Client: The target is a YCII-related domain-containing protein: MTVFAVEYVYAANSTETRNEVRPAHREWTGSLAQDGVIVASGPYGDGAGALLIFAASDEAALNSILKQDPFAAAGVIAGTRITEWSPVTGMLAGLAA

The starting nanobody, numbered sequentially rather than by an antibody scheme, is: DVQLVESGGGLVQAGGSLRLSCAASGFTIGDYITYWGRQAPGKGREWVSGILADDGTTAYASSVKGRFTISRDNAKNTLYLQMNNLKPEDTALYYCVKVDYNLGSTGYRGEYYDYWGQGTQVTVSS

Consultant: Every structure and outcome here is predicted, not measured.

Client: What happens with valine in place of the binder's Tyr112, in CDR3?

Consultant: It is strongly disfavored by the calculation. The tyrosine lies against target Ala11, Ser14, Thr17, Gly75 and Val76, and its backbone hydrogen-bonds to that of target Ala12. Valine is probably too short to span this patch, and no reliable binding arrangement emerges.

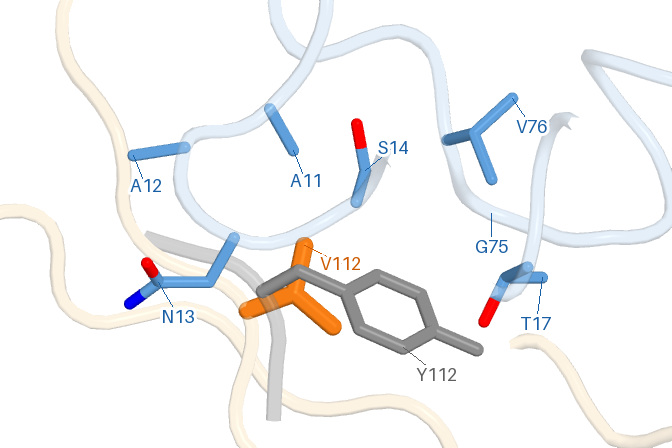
Valine (orange) in place of Tyr112 (gray), with target residues including Ala12, Thr17 and Val76 in blue. Only one of the repeated predictions is pictured each time, with dashes for its possible hydrogen bonds; a bond that most other predictions lack is treated as absent in the text.

Client: And isoleucine in place of Tyr112?

Consultant: That comes out behind in the prediction. Isoleucine keeps the backbone bond to target Ala12 and touches Asn13 and Ser14, but gives up Ala11, Thr17, Gly75 and Val76. New contacts from binder Tyr108 and Glu111 apparently cannot compensate.

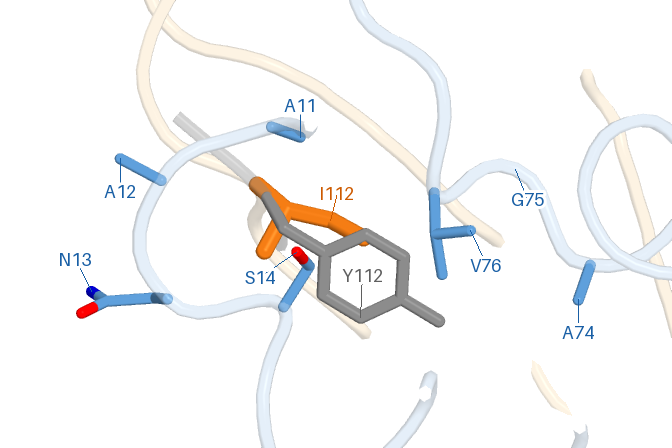
Isoleucine in place of Tyr112, near target Ala12, Asn13 and Ser14.

Client: What about tryptophan in place of Asp55, in CDR2?

Consultant: The variant underperforms badly in silico. Aspartate forms a salt bridge with target Lys67, whereas the tryptophan variant cannot be placed with confidence. Lost charge and added bulk could both contribute.

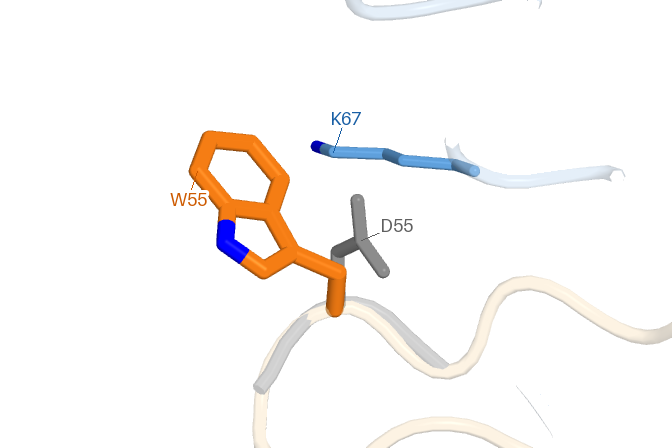
Tryptophan in place of Asp55, overlaid on the earlier pose beside target Lys67.

Client: How does valine in place of Gly50, also in CDR2, fare?

Consultant: It is computed to be highly unfavorable. Glycine only grazes target Ala73, and with valine the complex becomes uncertain. There may be little room for a side chain here.

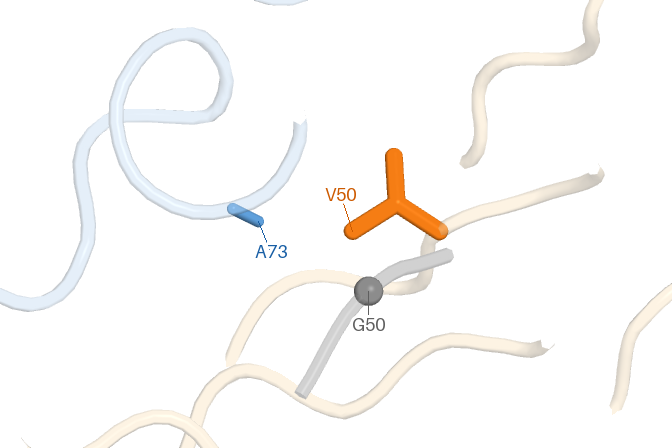
Valine in place of Gly50, near target Ala73.

Client: Suppose CDR3 has threonine in place of Arg109 and glutamine in place of Tyr112?

Consultant: The pair falls far behind in the prediction, without a dependable pose. It removes both the arginine resting on target Val9 and the ring against target Thr17 and Val76, so neither edit can be blamed alone.

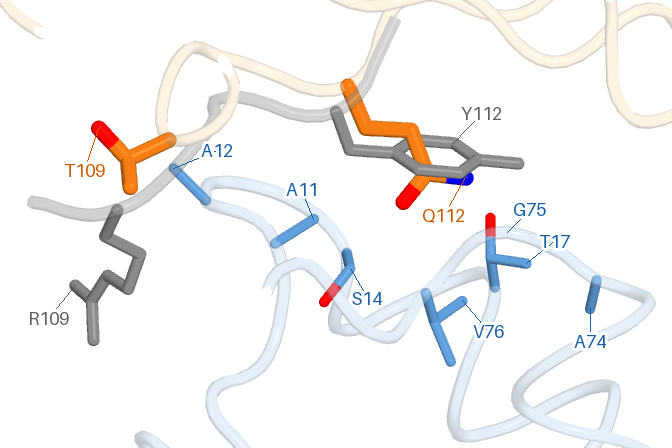
Threonine in place of Arg109 and glutamine in place of Tyr112, with target Ala12, Thr17 and Val76.

Client: And methionine in place of Glu111, with serine in place of Tyr112?

Consultant: The calculation heavily disfavors this variant and finds no convincing fit. Binder Glu111 normally touches target Ala12. Small, polar serine seems a poor substitute for the neighboring ring, though its effect is not isolated.

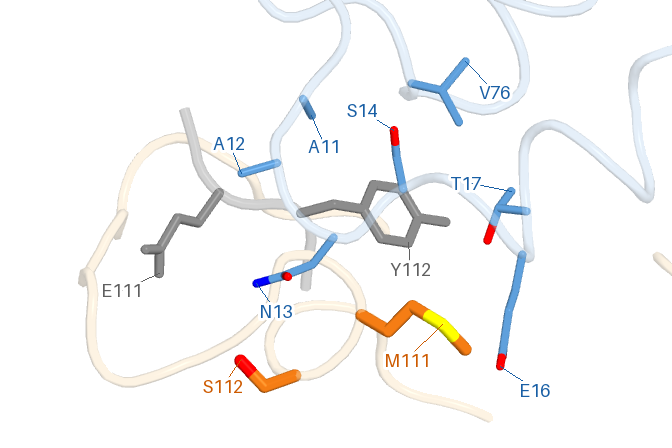
Methionine in place of Glu111 and serine in place of Tyr112, overlaid on the earlier pose near target Ala12, Glu16 and Thr17.

Client: What does histidine in place of Tyr112 do?

Consultant: It underperforms severely in silico, leaving the binder's placement unresolved. A ring alone seems insufficient: histidine is smaller and more polar, and may cover target Thr17 and Val76 less well.

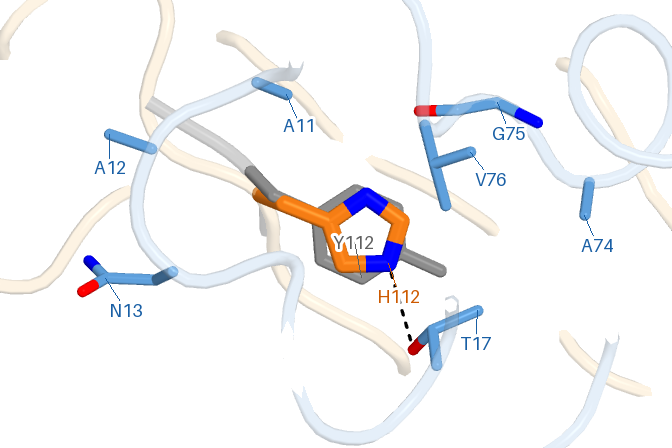
Histidine in place of Tyr112, near target Thr17, Gly75 and Val76.

Client: What about isoleucine in place of Tyr35, in CDR1?

Consultant: That is computed to be very unfavorable. Tyrosine rests on target Ala74, which the shorter, branched isoleucine may not reach, but the variant's model is too uncertain to tell.

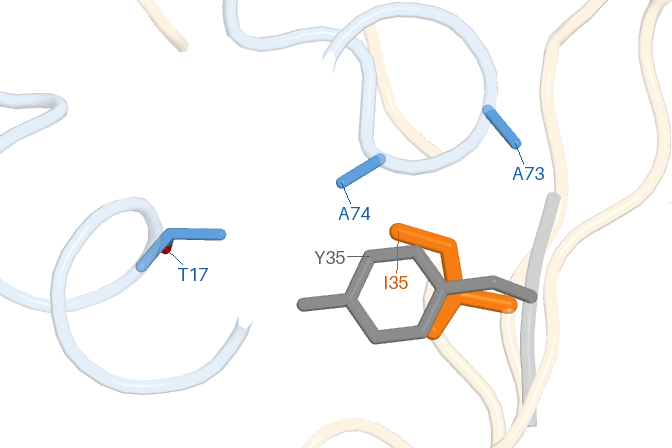
Isoleucine in place of Tyr35, with target Thr17, Ala73 and Ala74.

Client: And methionine in place of Tyr112?

Consultant: It outperforms the starting sequence in silico and becomes the working design. On the target, methionine keeps Ser14, Thr17, Val76 and the backbone bond to Ala12, lets go of Ala11 and Gly75, and adds a hydrogen bond from its own backbone to Asn13. Its flexible, nonpolar chain may let the loop settle differently: binder Tyr108 now meets target Ala78 and Gly79, and binder Arg109 bonds to the backbone of target Ile77. In exchange, binder Tyr101 and Gly110 lose target Ala78 and Ala12, respectively.

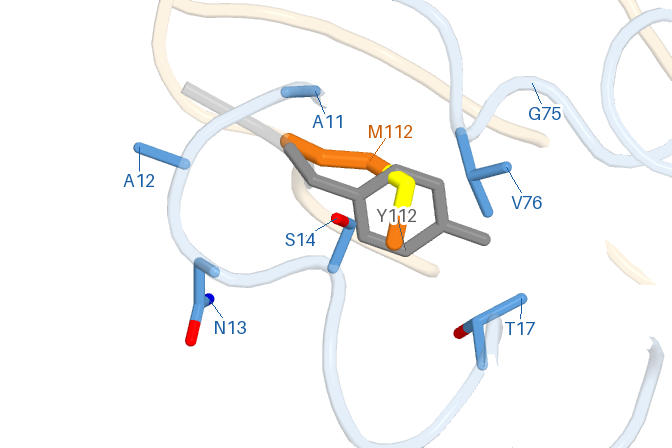
Methionine in place of Tyr112, among target Ala12, Asn13, Ser14, Thr17 and Val76.

Client: How does tryptophan in place of Tyr108, in CDR3, compare?

Consultant: It comes out far behind the working design in the prediction. Tyrosine covers the target's strand residues Val9, Ala78 and Gly79, while tryptophan makes no lasting contact. Binder Arg109 also loses its bonds to target Ile77 and Ala78, suggesting that the larger ring dislodges this stretch.

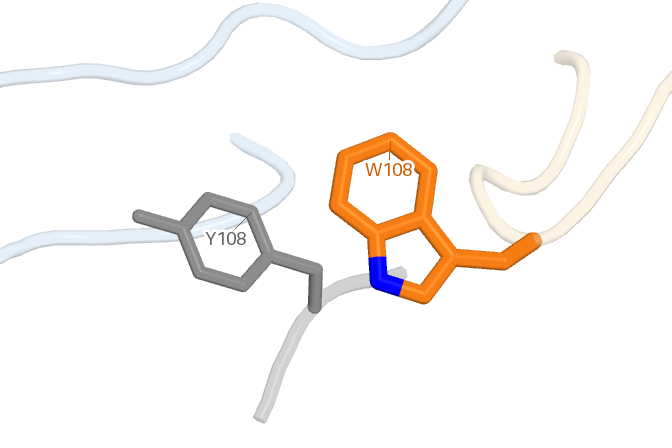
Tryptophan in place of Tyr108, with the old binder overlaid on the new pose and no target residue close enough to draw.

Client: What of glutamate in place of Asp55 and arginine in place of Thr57?

Consultant: Together they are strongly disfavored by the calculation, and no trustworthy complex results. Both original binder residues meet target Lys67. Glutamate may misalign the salt bridge, or arginine may repel the lysine.

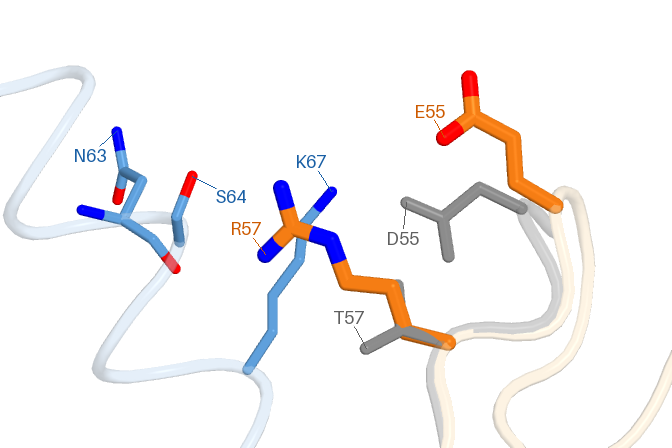
Glutamate in place of Asp55 and arginine in place of Thr57, overlaid on the earlier pose near target Asn63, Ser64 and Lys67.

Client: And tyrosine in place of Gly50?

Consultant: It underperforms by a wide margin in silico. As with valine, a glancing contact with target Ala73 gives way to an ill-defined complex, consistent with a cramped position.

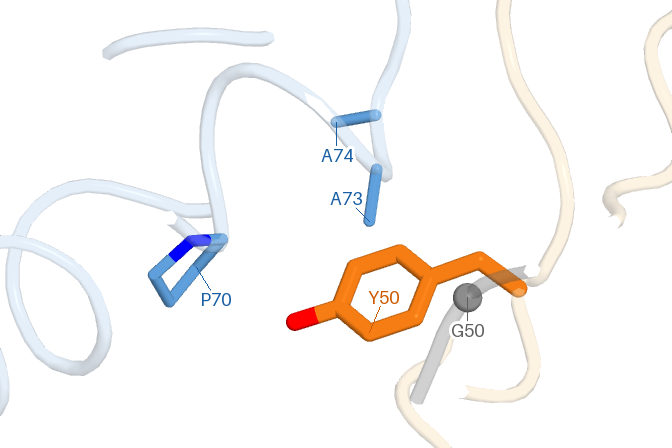
Tyrosine in place of Gly50, near target Pro70, Ala73 and Ala74.

Client: Suppose CDR2 has tyrosine in place of Leu52 and valine in place of Thr57?

Consultant: The pair comes out ahead in the prediction, and both edits join the working design. Leucine simply leans on target Lys67; tyrosine also covers target Ala72 and Ala73 and hydrogen-bonds to the backbones of Lys67 and Ala73. Valine, shaped like threonine, keeps the lysine contact. These gains seem to outweigh binder Ile33 and Val99 easing off target Gly75, and binder Tyr101 leaving target Ala11, though neither edit earns the credit separately.

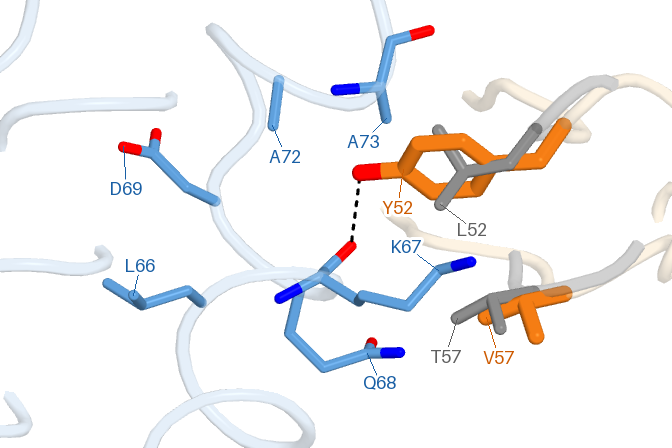
Tyrosine in place of Leu52 and valine in place of Thr57, beside target Lys67, Ala72 and Ala73.

Client: What about arginine in place of that Tyr52?

Consultant: The calculation disfavors it. Arginine still touches target Lys67, but loses the hydrogen bonds and alanine contacts and brings two positive charges together, which probably costs it. Binder Thr58 and Ala59 also part from target Gln68.

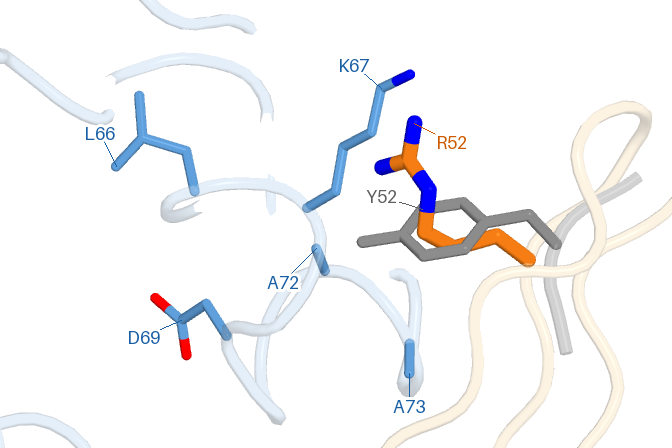
Arginine in place of Tyr52, near target Lys67, Ala72 and Ala73.

Client: And tryptophan in place of Ile33, in CDR1, with asparagine in place of Tyr52?

Consultant: That variant is computed to be much less favorable, with no clear docking position. Isoleucine only skims the target from Ala72 to Gly75, so tryptophan may crowd it, while asparagine may fall short of tyrosine's hydrogen-bond partners. Either could be responsible.

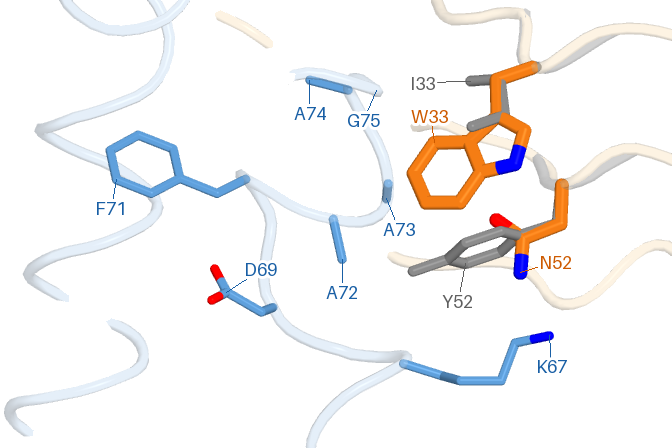
Tryptophan in place of Ile33 and asparagine in place of Tyr52, overlaid on the earlier pose near target Lys67, Ala73 and Gly75.

Client: What happens with lysine in place of Asp114, in CDR3?

Consultant: It is favored by the calculation and enters the working design. Aspartate merely brushes target Thr17. Lysine lies against that threonine, hydrogen-bonds to it and forms a salt bridge with target Glu20. Longer reach and positive charge plausibly suit this acidic helix.

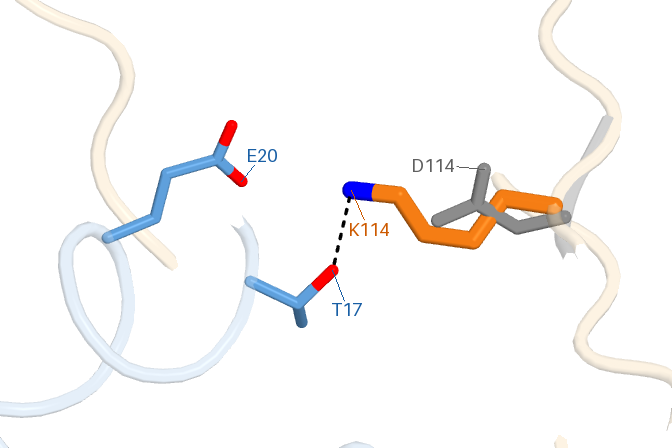
Lysine in place of Asp114, with target Thr17 and Glu20.

Client: How about arginine in place of Glu111 and leucine in place of Met112?

Consultant: They underperform the working design in silico. Arginine keeps target Asn13 but loses Ala12. Leucine retains target Ser14, Thr17 and the Ala12 backbone bond, yet loses Val76 and the bond to Asn13. Binder Tyr108 and Arg109 also release target Val9 and Ile77, respectively. The loop may sit less snugly, through either edit.

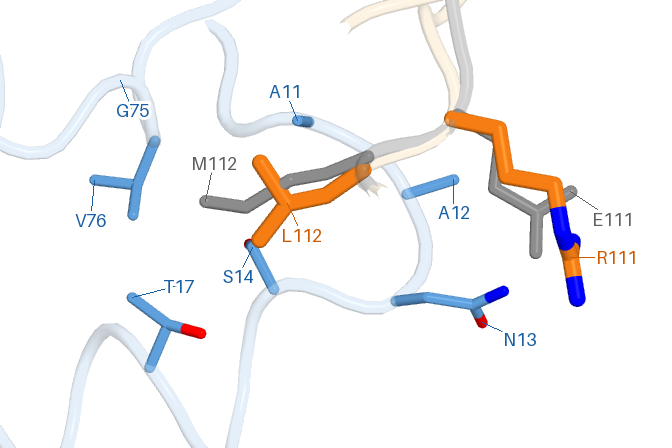
Arginine in place of Glu111 and leucine in place of Met112, near target Asn13, Thr17 and Val76.

Client: And asparagine in place of Met112?

Consultant: It lands far behind in the prediction. Asparagine holds none of methionine's contacts steadily, and binder Tyr108 and Arg109 lose some of theirs. A short, polar side chain seems unable to anchor the loop.

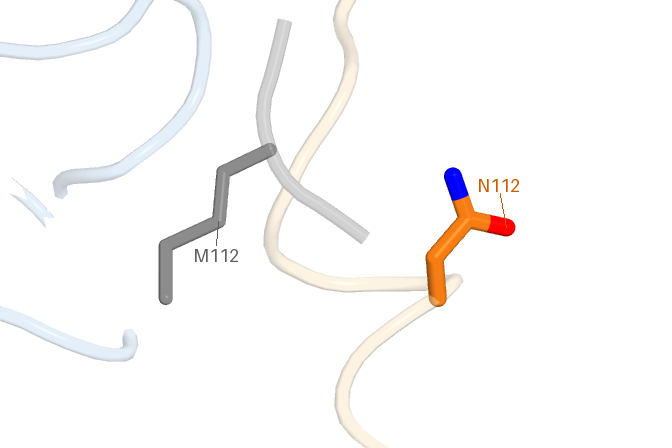
Asparagine in place of Met112, with the old binder overlaid on the new pose and no target residue near enough to show.

Client: What does phenylalanine in place of Met112 do?

Consultant: It comes out about level in the prediction, so methionine stays. The ring keeps target Ser14, Thr17, Val76 and the Ala12 backbone bond, adds Gly75, and touches Asn13 without bonding to it. Binder Trp47 and Tyr108 shed some contacts. Sizable nonpolar side chains of quite different shapes appear to serve here.

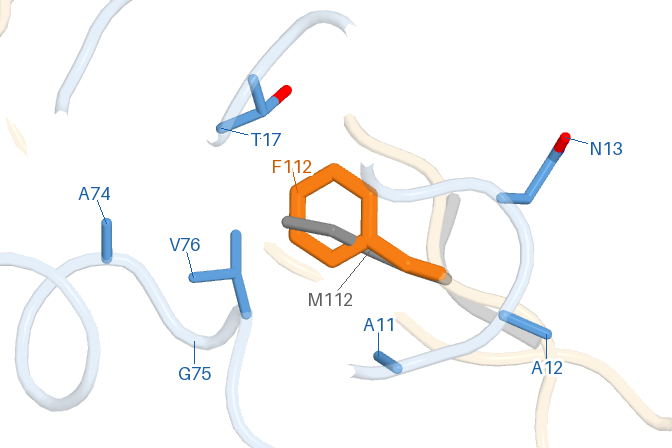
Phenylalanine in place of Met112, near target Thr17, Gly75 and Val76.

Client: Which design is best overall?

Consultant: The one carrying Tyr52, Val57, Met112 and Lys114. It far outperforms the start in silico, with a confidently predicted interface: DVQLVESGGGLVQAGGSLRLSCAASGFTIGDYITYWGRQAPGKGREWVSGIYADDGVTAYASSVKGRFTISRDNAKNTLYLQMNNLKPEDTALYYCVKVDYNLGSTGYRGEMYKYWGQGTQVTVSS

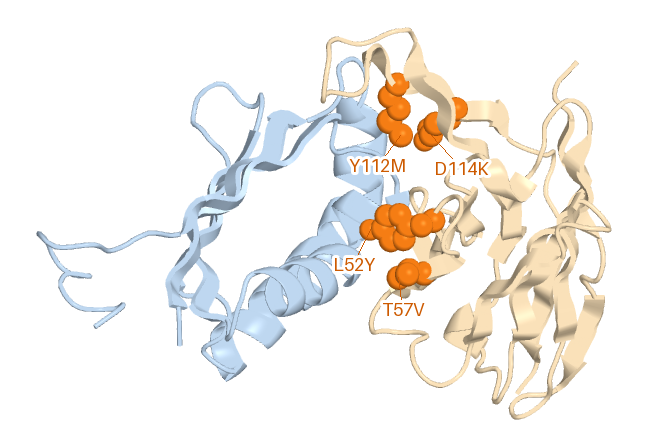
The whole final complex, with the target pale blue, the binder pale orange and side chains that differ from the start as orange spheres.

Client: So what does this target want from a binder?

Consultant: In CDR3, the predictions favor methionine or phenylalanine at 112, reaching target Thr17 and Val76 while the backbone pairs with Ala12. They also favor tyrosine at 108 against the target's strands and lysine at 114 facing target Glu20.

In CDR2, they favor surrounding target Lys67 with aspartate at 55 for the salt bridge and, as a pair, tyrosine at 52 for hydrogen bonds and valine at 57 for packing. CDR1 does better with Tyr35 left on target Ala74. The modelled framework contributes too, though no variant probes it: binder Arg45 pairs with target Glu16 and Glu20, binder Trp47 covers a nonpolar patch around target Val21 and Pro70, and binder Ser62 bonds to target Glu27.

The predictions argue against short, beta-branched or polar replacements at binder position 112, tryptophan at 55 or 108, added bulk at Gly50, and a positive charge at 52 beside target Lys67.